# A helical minibinder against a DUF523 domain-containing protein

A helical tyrosine, flanked by leucine and phenylalanine, marks the site on this DUF523 domain-containing protein, which the starting minibinder approached with its first and third helices. All structures and binding changes here were computed, not observed.

Target: MNILVSACLLGLNCRYSGDGKYIKELEELKGKVHLIPVCPEQLGGLPTPRNPVELKLGKAFDKEGRDCTEQFCKGAEEVCKLAEYFECTAAILKANSPSCGYGQIYDGSFQGKLIQGNGMTAEILAKRGVKIFSEKNLEELKVCIDEES

Starting binder: QKRSLSEERRERLFEIAALMAQQFQNLLRQFEPLLDGEELEEVMRYAYNAFYRAFYRALRGDLSDRRAYYYAMAAYFRLNRLAYELRERRKQ

Predicted structure:
Amino acid sequence: MNILVSACLLGLNCRYSGDGKYIKELEELKGKVHLIPVCPEQLGGLPTPRNPVELKLGKAFDKEGRDCTEQFCKGAEEVCKLAEYFECTAAILKANSPSCGYGQIYDGSFQGKLIQGNGMTAEILAKRGVKIFSEKNLEELKVCIDEES
Amino acid sequence: QKRSLSEERRERLFEIAALMAQQFQNLLRQFEPLLDGEELEEVMRYAYNAFYRAFYRALRGDLSDRRAYYYAMAAYFRLNRLAYELRERRKQ
């Protein structure tokens, strides 16, 4: 079973700030599933580090007002190609991210305000039937893995 | 119309290799304003060797497609961090 993972959750330094966020609980999965690391924003051509980005009305803008929508769309497309190639049925995506957030994202004001919505990559993956999890609900993923084994 | 498993695997490997080659090319352009010609050639050699080692060994059957992708992505992220460090150095 192959599962997409936001690369920063594996400790790779690809977040907008230039760091990673290692999630120890992911080590428990390595013997059960294969993790496929992705960073949609890097795959879309954005540098690391970069200004933070938030979504508003289907567009991605950084805090200086630069339009990153094209890069976000490209990154989502590249991730979907990888998901298809490796036949990924699930993804562990970084919560609240403008690319990877599922169910909650920031509202585009850069004021820390969360709203209902999906990141651009998470939205497309979900529409293609990929089950989306985050670092915040790995227990649900463990149940899903056990049911498929 | 049916292809052998070896032919199908080679075509799938070529598709992922083409994707990664494009990603490395895009990343290497970020180094052009940061490095002189000799330094840039060294970074390009590192990127080529990382890409070559991963996918050539996968083509030979010494690595799975998944492992080849993982190793190439690790090198990509390491280079991306290097580009960041070089930009920060120039600000000082």

A script chose the edits, and each trial was compared with the parent, the best design up to that point.

## R66K

The prediction was that R66K weakened binding. On helix 3, arginine had hydrogen-bonded to target H34 and lain against I36 and F86. Lysine kept the positive charge but lost the bond and I36, so charge alone seemed insufficient. The edit was dropped.

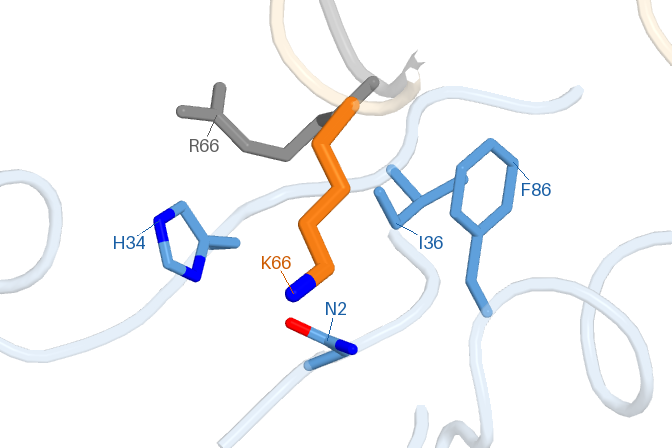
R66K near target H34, I36 and F86, with the old side chain gray, the new one orange and target residues blue. The close-ups each come from a single predicted structure, whose polar contacts are dashed; some don't hold up in repeat predictions, and the text doesn't count them.

## F77W

Once F77W was introduced, the modelled interaction weakened. Tryptophan kept this helix 3 position's contacts with target A7 and L12, reached P37 and hydrogen-bonded to Q42. These gains did not explain the decline, and phenylalanine stayed.

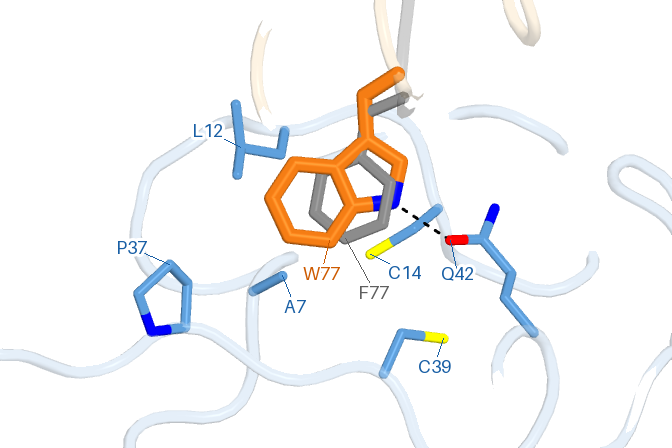
F77W among target A7, L12, P37 and Q42.

## L13K and Y76R

The L13K/Y76R mutant showed diminished predicted binding and was discarded. On helix 1, position 13 only grazed target Y85 either way. On helix 3, R76 turned a faint contact with target Q42 into a bond to its backbone, but binder R66 lost its bond to target H34. Neither edit could be blamed alone.

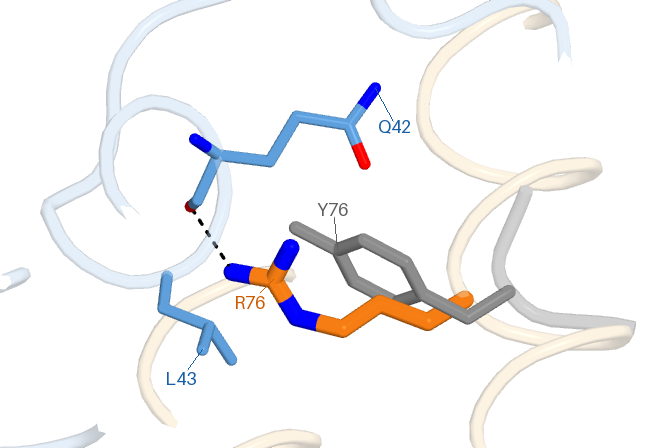
Y76R beside target Q42 and L43.

## I16A

When assessed, I16A fell far below the parent in predicted binding and was rejected. The helix 1 isoleucine had rested against target L82 and Y85; with alanine, the binder could not be placed reliably. A methyl group was probably too small to cover this hydrophobic patch.

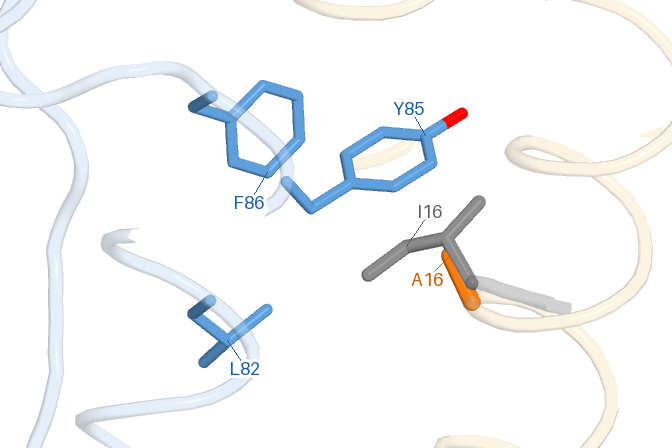
I16A laid onto the parent's pose near target L82, Y85 and F86.

## D65F and R66Y

With D65F and R66Y included, the binder was expected to underperform the parent, which was retained. The original helix 3 residues had hydrogen-bonded to target Y85 and H34, respectively. Losing those polar partners may have mattered, but the variant's placement was too uncertain to tell.

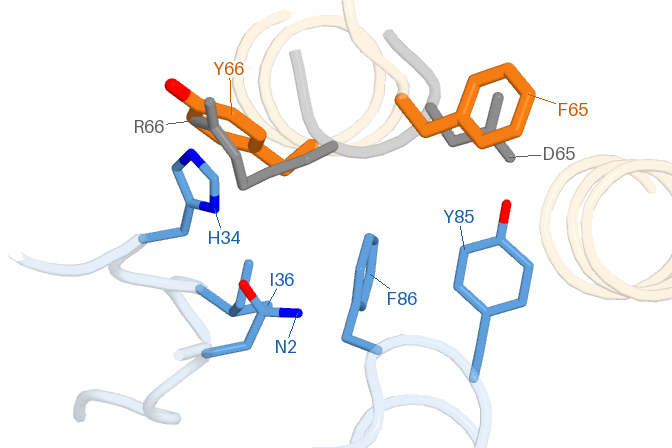
D65F and R66Y near target H34, I36, Y85 and F86.

## Q22R

The model suggested that Q22R strengthened binding, making this the new parent. The helix 1 glutamine had made no lasting contact. Arginine formed a salt bridge with target E78, which apparently outweighed the nearby positive charges of K74 and K81. Binder N26 and R87 also gained bonds to the backbone of target Q42 and G18, respectively.

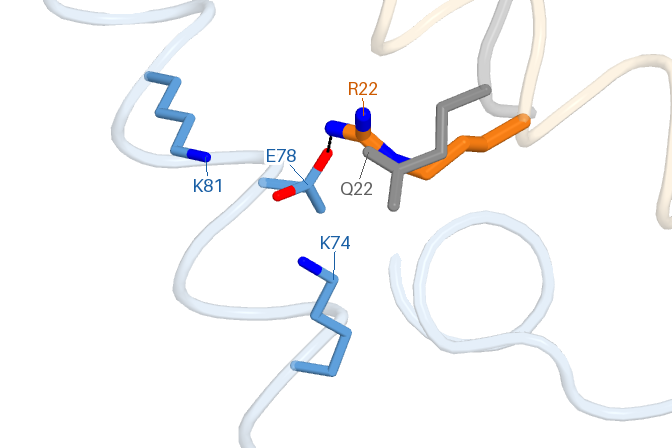
Q22R beside target K74, E78 and K81.

## F51L and Y70V

Once F51L and Y70V were made, the computed interaction strengthened, and both were carried forward. Position 51, on helix 2, stayed off the interface. On helix 3, Y70 had bonded to the backbone of target L35 and touched I36, whereas valine only brushed L35. The contacts left the improvement unexplained.

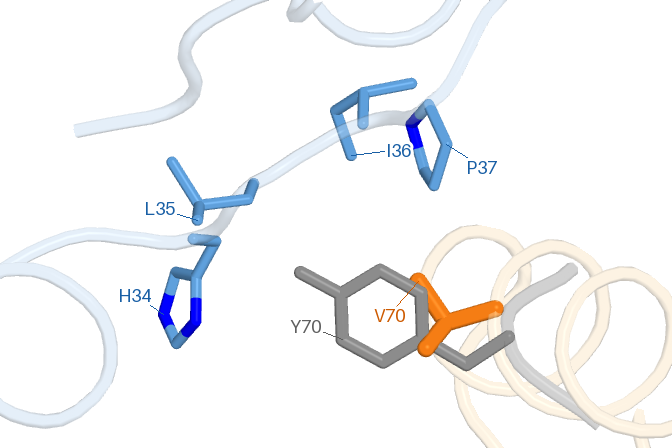
Y70V near target L35, I36 and P37.

## Y56D

The Y56D mutant roughly preserved predicted binding, so the parent stood. Neither residue at this helix 2 position engaged the target, which probably explains why the added charge mattered little.

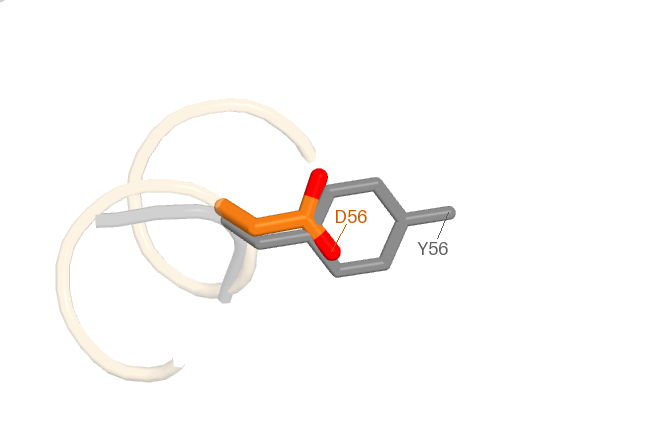
Y56D, with no target residue close enough to draw.

## R66H

On assessment, R66H underperformed the parent in modelled binding and was dropped. Histidine still touched target H34 and I36 but lost F86 and, like lysine, the bond to H34. Arginine's long reach and guanidinium group seemed better suited here.

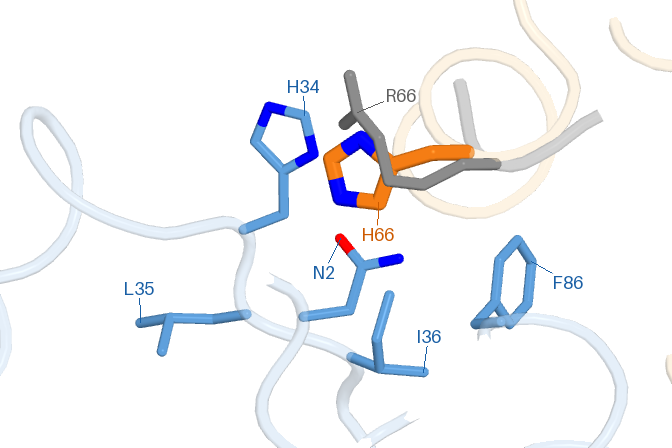
R66H beside target H34, I36 and F86.

## K2P and L27A

With K2P and L27A included, the binder was predicted to outbind the parent and replaced it. Neither position, in the N-terminal loop and helix 1 respectively, held a target contact before or after, so any effect was presumably indirect. Binder F77 gained target A7, and binder N80 traded a bond to the backbone of target N13 for one to Q42.

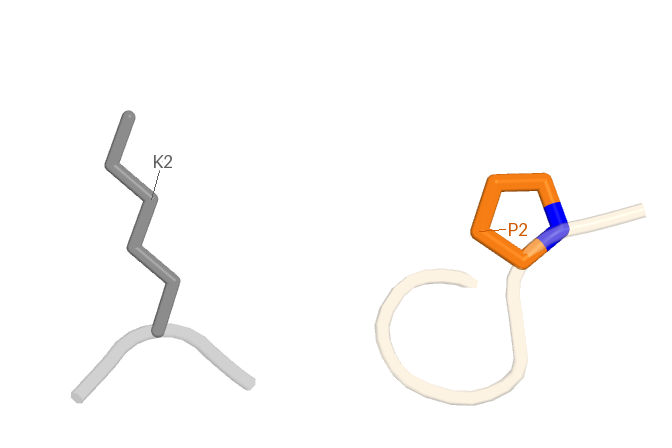
K2P, with the old binder laid onto the new pose and no target residue close enough to draw.

## R22A and R87Y

The prediction was that R22A with R87Y weakened binding greatly, and neither was kept. Alanine removed the salt bridge to target E78. On helix 3, tyrosine lost arginine's bond to the backbone of target G18 and only skimmed P49. Either loss could have contributed.

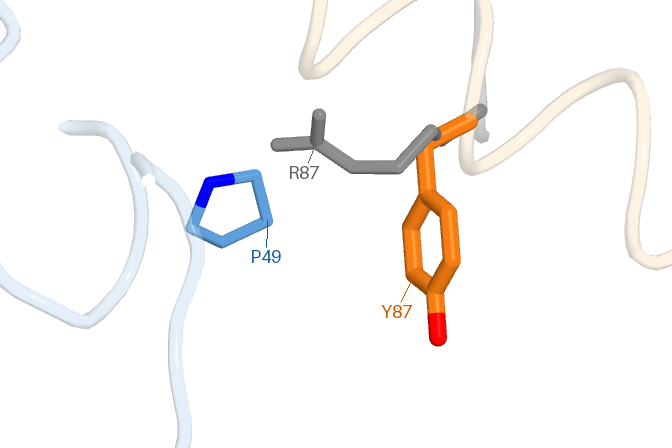
R87Y near target P49, with the old binder laid onto the new pose.

## R12D and Q30D

Once R12D and Q30D entered helix 1, the modelled interaction weakened, so both were dropped. D12 still touched target Y85, and D30 kept target T48 while adding a bond to its backbone. However, binder N26 and N80 lost bonds to target L46 and Q42, respectively, perhaps offsetting that gain.

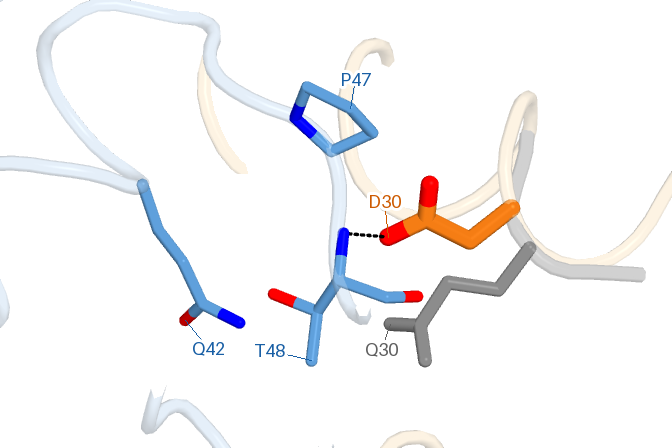
Q30D near target Q42, P47 and T48.

## N80F

The N80F mutant had sharply diminished predicted binding and was rejected. The helix 3 asparagine had nestled against target L12 and N13 and bonded to Q42. Phenylalanine met T48 instead, the binder shifted, and its N26 lost its bonds to the target backbone. The ring was probably too bulky and nonpolar for this spot.

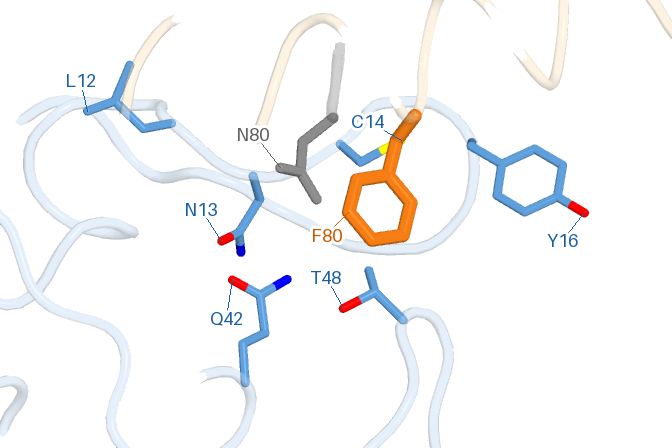
N80F among target L12, N13, Q42 and T48.

## Y69K and R87K

When assessed, Y69K with R87K fell far short of the parent in computed binding, and both were discarded. No dependable placement emerged. On helix 3, Y69 had contacted target I36, P37, L82 and F86 and bonded to the P37 backbone. Lysine would plausibly suit that greasy surface poorly, though R87K might also have contributed.

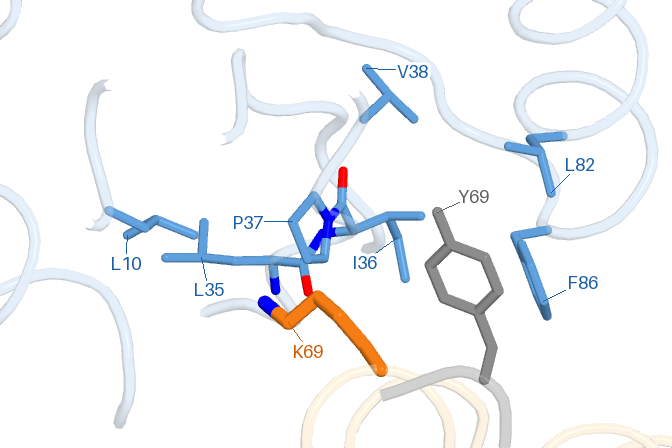
Y69K laid onto the parent's pose near target I36, P37, L82 and F86.

## L19I and N80F

With L19I and N80F included, the binder was expected to trail the parent, which stayed. On helix 1, isoleucine kept target E78 and L82 but exchanged L43 for K81. F80 again met target T48 in place of asparagine's partners. The decline was smaller than with N80F alone, but L19I was never tested by itself.

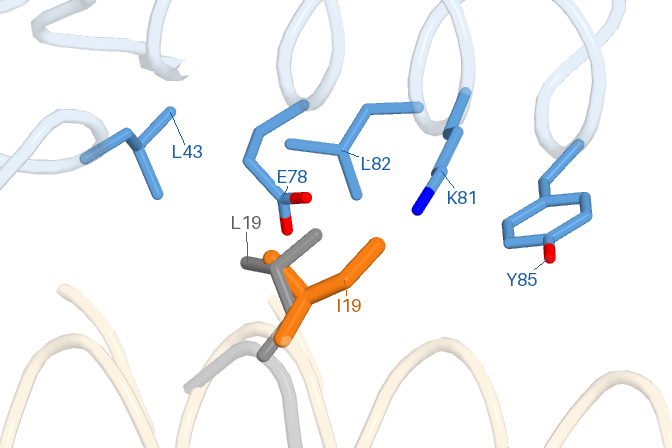
L19I among target L43, E78, K81 and L82.

## D65E and Y69F

The model indicated that D65E with Y69F weakened binding severely, and the pair was dropped. The longer glutamate touched target Y85 without bonding to it. Phenylalanine kept target I36, L82 and F86 but, lacking the hydroxyl, could not bond to P37. Binder N26 also lost its backbone partners. These conservative edits suggested that hydrogen-bond geometry mattered, without isolating which bond.

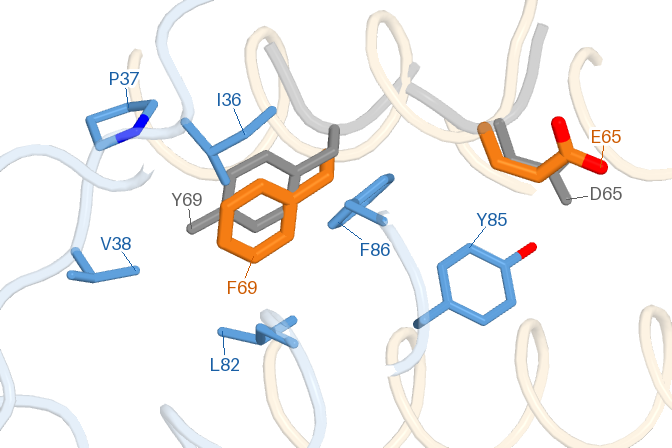
D65E and Y69F near target I36, P37, Y85 and F86.

## R66L and Y84N

Once R66L and Y84N were introduced, the predicted interaction weakened markedly, and neither was retained. Leucine kept arginine's neighbours but could not bond to target H34. On helix 3, Y84 had covered target N13, G18 and D19, and the smaller asparagine left that loop surface. Both losses may have counted.

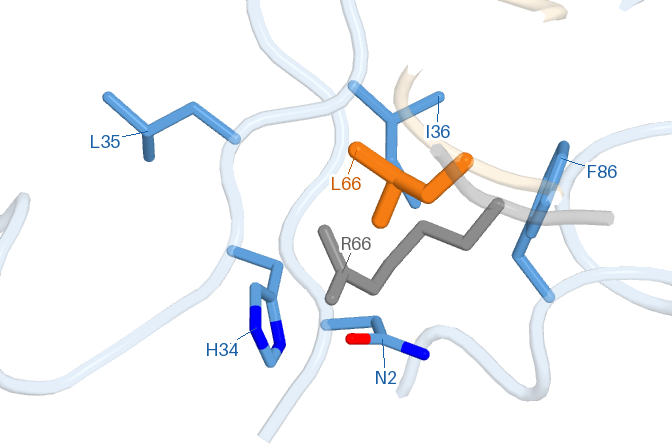
R66L beside target H34, I36 and F86.

## R12K and N26D

The R12K/N26D mutant showed greatly diminished modelled binding and was rejected. K12 still lay against target Y85. On helix 1, N26 had bonded to the backbone of target Q42 and L46 and touched G45, whereas aspartate only grazed Q42. Aspartate lacks the amide's hydrogen-bond donor, a plausible cause, although R12K came with it.

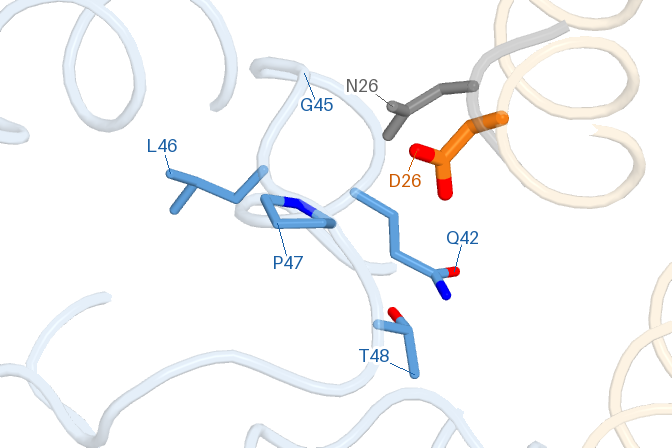
N26D near target Q42, G45 and L46.

## What this target wants from a binder

The best design combined Q22R, F51L, Y70V, K2P and L27A. Its predicted binding was far better than the start's, and its interface was modelled with confidence.

Best design: QPRSLSEERRERLFEIAALMARQFQNALRQFEPLLDGEELEEVMRYAYNALYRAFYRALRGDLSDRRAYVYAMAAYFRLNRLAYELRERRKQ

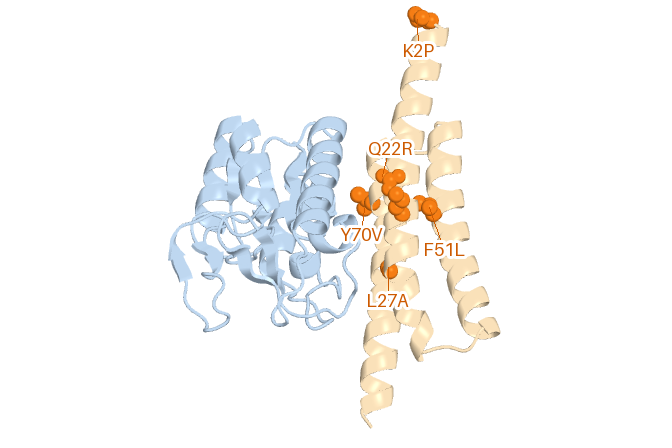
The whole final complex, with the target pale blue, the binder pale orange and side chains that differ from the start as orange spheres.

The predictions favored hydrophobic cover of target L82, Y85 and F86, supplied by binder I16, L19 and Y69. Against target A7 and L12, they preferred phenylalanine to tryptophan at binder position 77.

They also favored specific polar side chains on the binder: arginine at 22 facing target E78, arginine at 66 bonding to H34, and a small amide at 80 bonding to Q42. Paired edits gave less direct support for binder N26, D65, Y84, R87 and the Y69 hydroxyl.

The changes to avoid, by these predictions, were shrinking binder I16, placing a bulky ring at 80, and making similar-looking substitutions that give up a hydrogen bond. Added contacts alone did not ensure better computed binding.